Ranking mutations in a nanobody designed against DndE

Target, the DNA sulfur modification protein DndE from Pseudomonadota: MHYSKLRISADATSKLRSLRQRTGVTPNLLCRMAIMTSLEEGPLGGAAIPDEDGSEFNAYTLTGEYGALIAAFLRFVEEGQEPDPPLEDEILLDRLRGHIHRGVGTLSVRAKSPADILRLVPTSA

Starting nanobody: QLQLVESGGGLVQAGGSMRLSCAASRNAANFYVGWHRQAPGKQRELVAKIIRERIYYADSVKGRFTISRDNTKNTVYLQMNSLKVEDTAVYYCAALSWAETSFYWGQGTQVTVSS

Predicted complex (target, then binder):
């Protein structure tokens, strides 16, 4: 998965701002947690494609050295789902954006405090 | 390190059944697991996968194949019924864990369906 920048939804941006305020965790780390949370929920299915009207992240800030691993997880979770286009970089990035959007929504509900964030972080990672 | 070892492949007549196993070298309960296959000259394609408790199948195998998992034995199974010549391929298991930031493939097992 090759990209330099990724712009997320306006709704996700607003929720990340609130999550940072409540938890003290930076938006880029919250996005990585959101990606993980959403991938654990499964493919996006027929969910609407989110807007790109929010914050922009640099690839090194968002995925860093884990870009290839995140791409592998995205392919594994999203392949074989309707619609099932070839998961080329552009489509894969659309799916990543969708998982950030959904995952930030999930974190916004689950994470009310720093202690809640600790429960969501893998202890062995 | 996680090793995945597929077994159970071989030669079977069309209409027959076969069960593949993928044994993990240690506890892999946190892993997303799946089966892919690659026929000669074709790209590897999804057959079935388990993500958490959700099961997904490729359309070409739906109703004929069943994926299952036994975490007490660290083993993933693929029950293949009503086999067709088109099912002939090398079958690979995959295991992915976000918590361990890892992704593994098995070495593959050949399934050959004769008419």
């Amino acid at each position: 998965m090759h990209y330099s920048k990724l712009r997320i939804s306006a709704d996700a941006t607003s929720k990340l701002r609130s999550l940072r305020q409540r938890t003290g965790v930076t938006p880029n780390l919250l996005c990585r947690m959101a990606i993980m949370t959403s991938l654990e929920e499964g493919p996006l299915g027929g969910a609407a494609i989110p807007d790109e009207d929010g914050s922009e992240f640099n690839a090194y800030t968002l995925t860093g050295e884990y870009g290839a691993l995140i791409a592998a997880f995205l392919r594994f979770v999203e392949e074989g789902q309707e619609p099932d286009p070839p998961l080329e970089d552009e489509i894969l990035l659309d799916r990543l954006r969708g998982h950030i959007h959904r995952g930030v929504g999930t974190l916004s509900v689950r994470a009310k405090s720093p202690a809640d964030i600790l429960r969501l972080v893998p202890t062995s990672a | 390190q996680l090793q995945l070892v597929e077994s159970g492949g071989g030669l079977v007549q069309a209409g027959g059944s076969m069960r593949l196993s993928c044994a993990a070298s240690r506890n892999a309960a946190n892993f997303y697991v799946g089966w892919h296959r690659q026929a000669p000259g074709k790209q590897r394609e999804l057959v079935a996968k388990i993500i958490r408790e959700r099961i997904y199948y490729a359309d070409s195998v739906k109703g004929r194949f069943t994926i299952s998992r036994d975490n007490t034995k660290n083993t993933v199974y693929l029950q293949m019924n009503s086999l067709k010549v088109e099912d002939t391929a090398v079958y690979y298991c995959a295991a992915l864990s976000w918590a361990e930031t890892s992704f593994y493939w098995g070495q593959g097992t050949q399934v050959t369906v004769s008419s």

The site on DndE was a largely helical, hydrophobic patch around Leu69, Phe73, Phe76 and Val77, bordered by the acidic Glu40, Glu41 and Glu79. The nanobody met it with its three binding loops (CDR1, CDR2 and CDR3) and part of its framework. Residues are numbered sequentially along each chain, without an antibody scheme.

Each mutant of the nanobody was built from the best sequence so far, called the working design, and compared with it. All structures and outcomes were computed predictions, and none was measured in a laboratory.

The first mutation, F103N, replaced a CDR3 phenylalanine that rested against target Ala72. The mutant was expected to be a much weaker binder and was set aside. It could not be placed on the target with confidence, and the modest contact made by the original ring did not explain so large a drop.

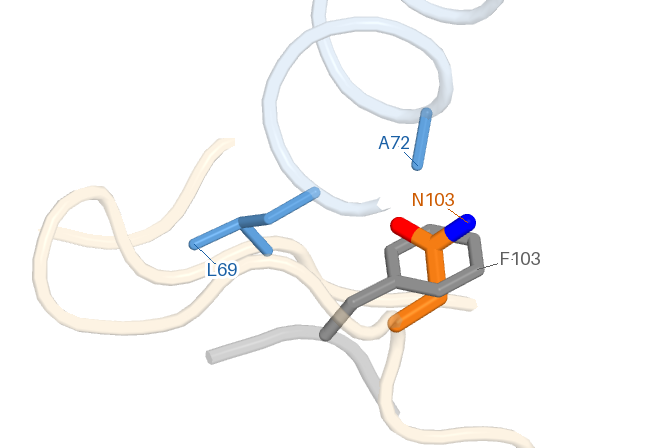
F103N overlaid on the earlier pose, with the old side chain gray, the new one orange, and target Leu69 and Ala72 blue. Dashes in these pictures mark polar contacts in a single prediction; the description keeps to bonds found in a majority of the models.

L96Y changed a CDR3 leucine that lay against target Phe73 and Phe76. It was predicted to be very harmful. No reliable pose emerged, but a plausible reading is that the larger, hydroxyl-bearing tyrosine did not fit where leucine had met the two rings.

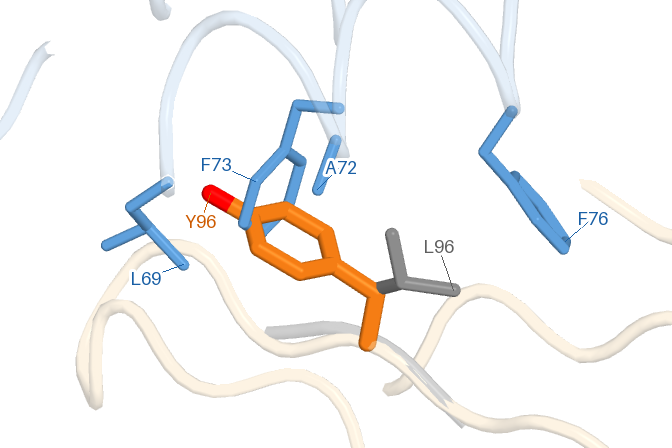
L96Y overlaid on the earlier pose, beside target Leu69, Ala72, Phe73 and Phe76.

T101M exchanged a CDR3 threonine that touched target Leu69. This mutant was superior by the score and became the working design. Met101 kept the Leu69 contact and also reached target Tyr66, while binder Trp98 picked up target Ile35. The longer, flexible, nonpolar side chain probably covered hydrophobic surface beyond threonine's reach.

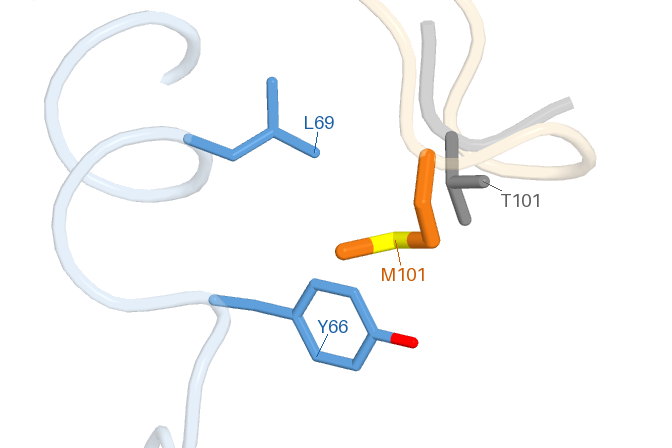
T101M with target Tyr66 and Leu69.

N27Y and K49Y came together. Asn27 in CDR1 had no consistent partner, whereas Lys49 in CDR2 leaned on target Phe76 and hydrogen-bonded to the backbone of Phe76, Val77 and Glu79. The pair was far inferior by the score, and its placement was uncertain. Tyrosine cannot engage several backbone carbonyls as a lysine ammonium group can, which makes K49Y the likelier cause, although it was not tested alone.

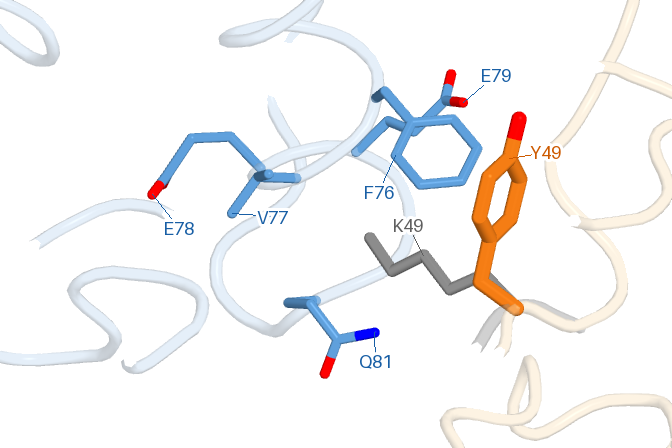
K49Y overlaid on the earlier pose, near target Phe76, Val77 and Glu79.

N30L and G34W both altered CDR1, where Asn30 made no lasting contact and Gly34 only grazed target Phe76. The result was expected to be a much weaker binder, and no convincing complex was found. A tryptophan in place of glycine may have crowded Phe76, though N30L could also have contributed.

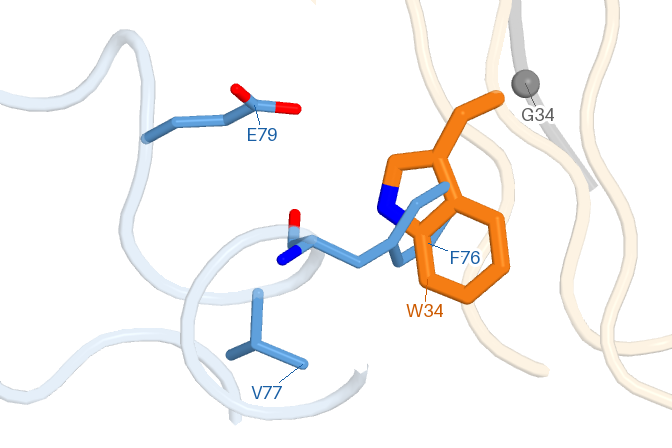
G34W overlaid on the earlier pose, near target Phe76, Val77 and Glu79.

A28I and A99Y enlarged two alanines. Ala28 in CDR1 had no regular contact, and Ala99 in CDR3 just brushed target Ser124. Together the mutations were predicted to be helpful, and both joined T101M in the working design. Ile28 still found no steady partner, but Tyr99 settled against target Met36 and Pro122. The ring's added hydrophobic contact is the more likely explanation, although the two effects were not separated.

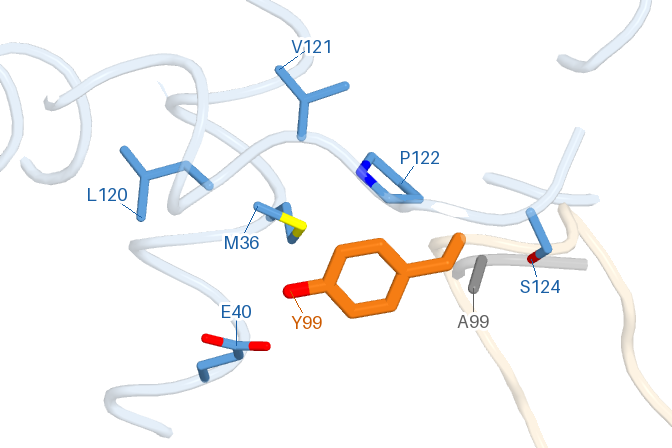
A99Y with target Met36, Pro122 and Ser124.

The next mutant combined V33W, at a CDR1 valine in marginal contact with target Phe76, and R54K, at a CDR2 arginine lying against target Glu41. It was inferior by the score and was dropped. Trp33 made no more of Phe76 than valine had, and Lys54 only skimmed Glu41. The added bulk apparently bought nothing while an edge contact loosened.

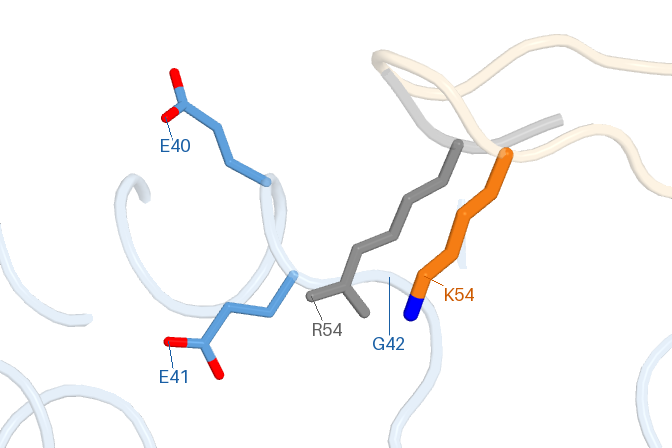
R54K with target Glu40, Glu41 and Gly42.

G34S and Y56R changed the glycine beside target Phe76 and a CDR2 tyrosine that rested on target Pro43 and Gln81. The combination was predicted to be very harmful and gave no dependable pose. Even serine may be too large at binder position 34, or arginine may be a poor substitute for a flat ring against proline.

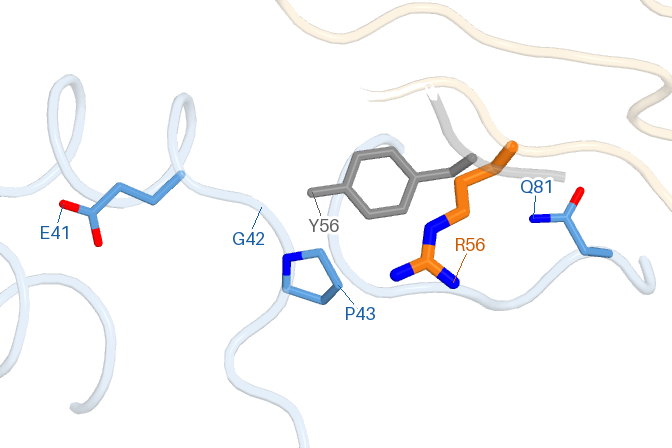
Y56R overlaid on the earlier pose, near target Pro43 and Gln81.

R54K was then paired with M101N, altering the arginine at target Glu41 and the methionine spanning target Tyr66 and Leu69. This mutant was expected to be a weaker binder. Lys54 hydrogen-bonded to the Glu41 backbone, but Asn101 retained only Leu69. Binder Arg52 also lost its salt bridge to target Glu40, and binder Trp98 and Tyr99 lost target Ile35 and Met36, respectively. A short polar residue at 101 probably suited the patch less well, although R54K may share the responsibility.

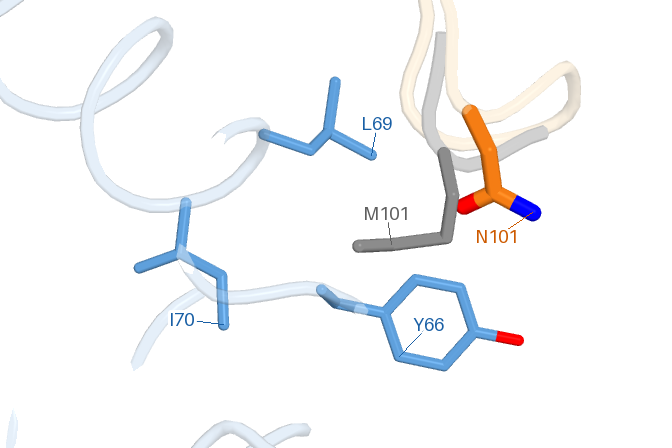
M101N with target Tyr66, Leu69 and Ile70.

F103E revisited the CDR3 phenylalanine, which now touched target Ala72 and Phe76. The mutation was predicted to be harmless but offered no gain, so Phe103 stayed. Glu103 made only glancing contact with target Leu69 and Ala72, while binder Tyr32 gained target Phe73 and binder Ile51 lost target Phe76. The ring thus seemed dispensable in this working design. The contacts did not reveal why asparagine had fared so differently in the starting sequence.

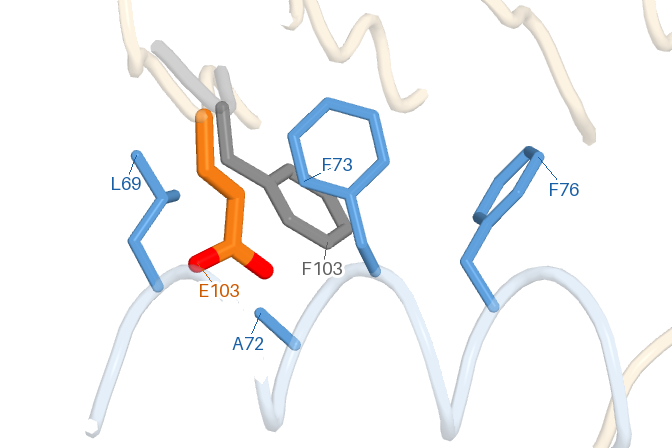
F103E with target Leu69, Ala72, Phe73 and Phe76.

M101T put the original threonine in place of the methionine that covered target Tyr66 and Leu69. By the score, the reversion was inferior. The nanobody shifted, leaving Thr101 faintly touching target Glu78 and Glu79. Binder His36 and Ile51 lost their packing against target Phe76, and binder Leu46 lost target Glu79. This agreed with the earlier comparison and suggested that methionine helped hold the pose.

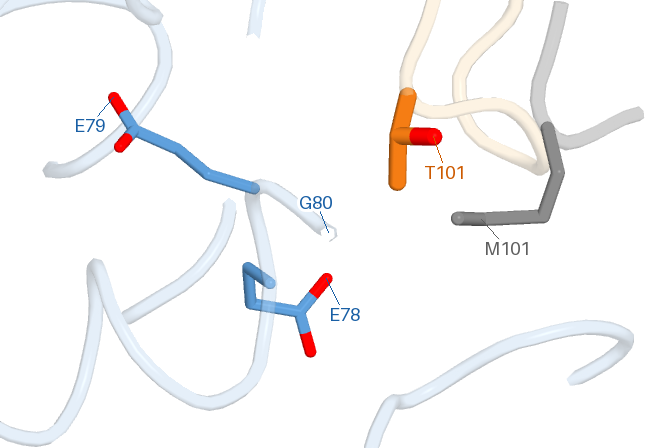
M101T with the old binder overlaid on the new pose, near target Glu78, Glu79 and Gly80.

Y32N and R54G shortened a CDR1 tyrosine that lay against target Glu40 and Phe76, and removed the arginine side chain at target Glu41. A much weaker binder was expected from this pair. Asn32 scarcely reached Glu40, Gly54 had no stable contact, and binder Ile51 and Tyr56 lost target Val77 and Pro43, respectively. Losing two large side chains at once probably loosened this whole flank.

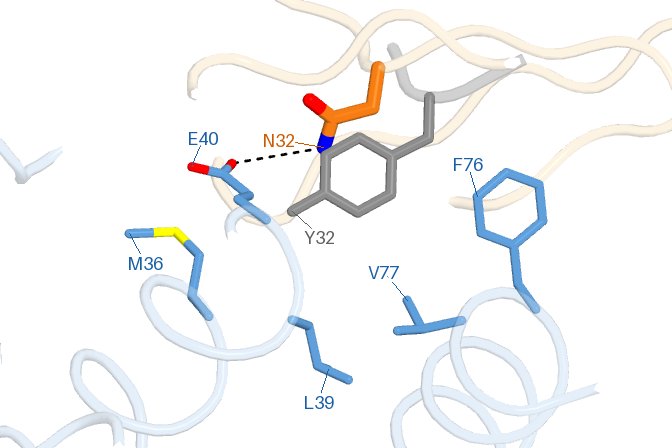
Y32N with target Glu40, Phe76 and Val77.

K49L and M101W replaced the lysine bonded to the target backbone at Phe76, Val77 and Glu79, and the methionine on target Tyr66 and Leu69. The mutant was far inferior by the score. In a shifted pose, Leu49 touched target Phe73 and Phe76 without hydrogen bonds, and binder His36 lost its hydrogen bond to target Glu79. Trp101 met target Arg32, Thr63, Tyr66 and Ile70 and bonded to the Thr63 backbone. These new contacts apparently could not replace the lost polar anchor, though either mutation might have driven the shift.

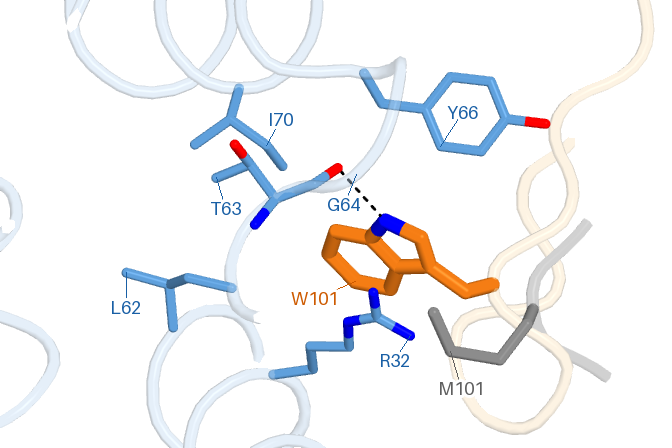
M101W with the old binder overlaid on the new pose, near target Arg32, Thr63, Tyr66 and Ile70.

Y56N and L96N put asparagine in place of the tyrosine on target Pro43 and Gln81 and the leucine on target Phe73 and Phe76. They were predicted to be very harmful, and the pose could not be trusted. A small amide would be a poor partner for two phenylalanines, but losing the tyrosine may have mattered too.

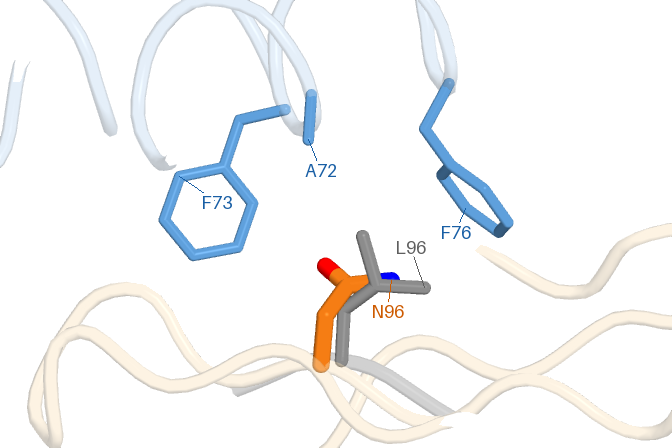
L96N with target Ala72, Phe73 and Phe76.

G34N and S102R changed two lightly engaged residues, the glycine near target Phe76 and a CDR3 serine near target Leu69 and Phe73. This mutant was expected to be a much weaker binder and had no well-defined placement. Every replacement of Gly34 had ended this way, suggesting little room there, although each came with a second mutation.

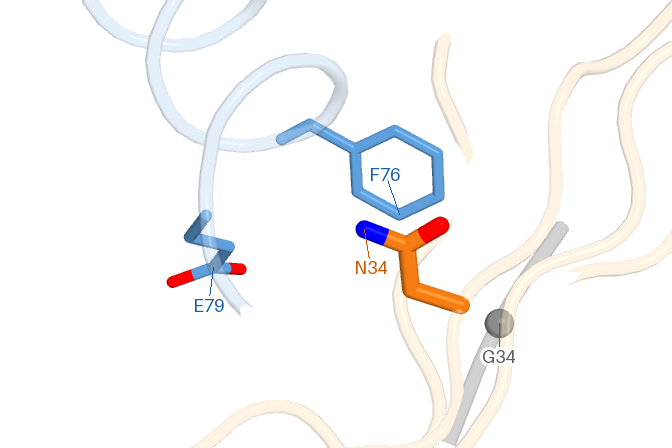
G34N overlaid on the earlier pose, beside target Phe76 and Glu79.

M101E swapped the methionine on target Tyr66 and Leu69 for a charged residue of similar length. It was predicted to be harmful. Glu101 still touched both, but binder Trp98 lost target Ile35 and binder Tyr99 lost target Met36. Reach alone therefore seemed insufficient, probably because a carboxylate is costly to hold against a nonpolar surface.

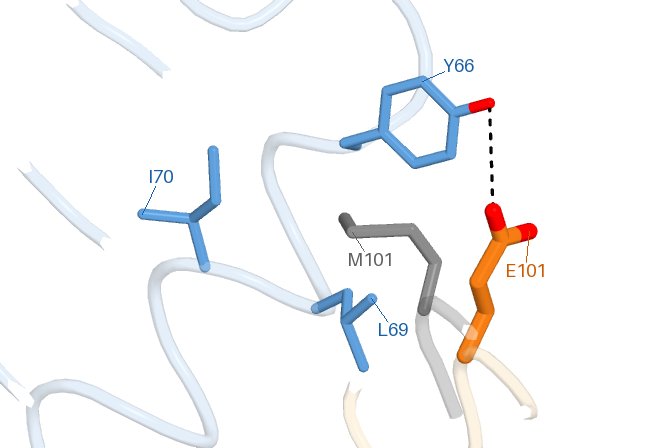
M101E with target Tyr66, Leu69 and Ile70.

W98I and S102Y both lay in CDR3. Trp98 spread across target Ile35, Met36, Leu39, Ile70 and Phe73, while Ser102 lightly brushed target Leu69 and Phe73. The mutant was expected to be a stronger binder, and both mutations were kept. Ile98 contacted target Met36, Leu39, Glu40 and Phe73, whereas Tyr102 hardly met Phe73. Binder Tyr32 and Arg52 gained hydrogen bonds to the backbone of target Leu39 and Glu40, respectively, and binder Met101 reached target Met36. In exchange, Arg52 gave up its salt bridge and packing with Glu40, and binder Arg54 left target Glu41. The smaller residue at 98 may have let neighboring loops settle differently, but neither mutation was tried alone.

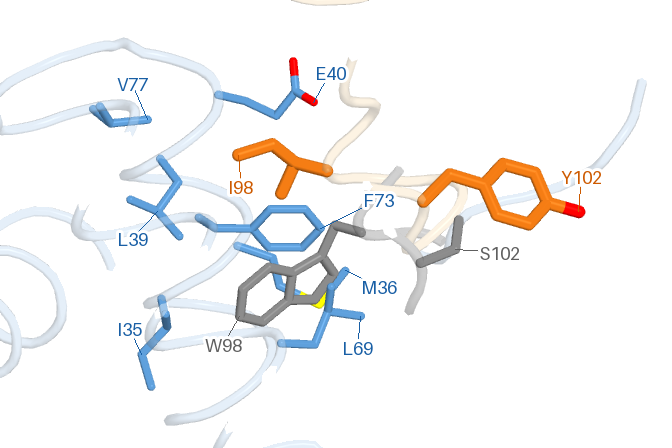
W98I and S102Y with target Met36, Leu39, Glu40 and Phe73.

That mutant, carrying A28I, W98I, A99Y, T101M and S102Y, was the best overall. It was far superior to the start by the score, and its interface was predicted with confidence.

Final nanobody: QLQLVESGGGLVQAGGSMRLSCAASRNIANFYVGWHRQAPGKQRELVAKIIRERIYYADSVKGRFTISRDNTKNTVYLQMNSLKVEDTAVYYCAALSIYEMYFYWGQGTQVTVSS

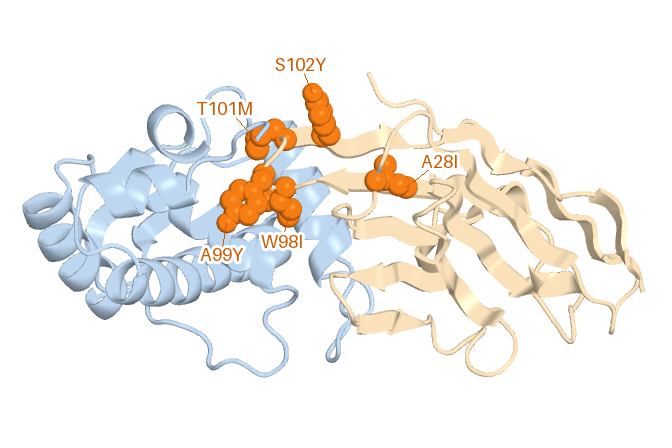
The final complex, with the target pale blue, the binder pale orange and the side chains that differ from the start as orange spheres.

Against this target, the predictions favored a binder that covered the hydrophobic patch and hydrogen-bonded to the backbone at its edges. Binder Tyr32, Ile51, Leu96 and Ile98 supplied aromatic or aliphatic cover for target Phe73, Phe76 and Val77. At one edge, binder Lys49 bonded to the target backbone, with binder His36 and Leu46 holding target Glu79. At the other, binder Tyr32 and Arg52 bonded to the backbone around target Glu40. Position 101 did best with a long, flexible, nonpolar side chain, the clearest preference shown by single mutations. Tyrosine at 99 and isoleucine at 98 were each favored as part of a pair, and position 103 tolerated glutamate in one background but not asparagine in another.

The predictions argued against short polar or acidic residues at 101 and tyrosine at 96. Less directly, because the mutations were paired, they also argued against asparagine at 96, any enlargement of Gly34, and the loss of Lys49, Tyr32 or Tyr56.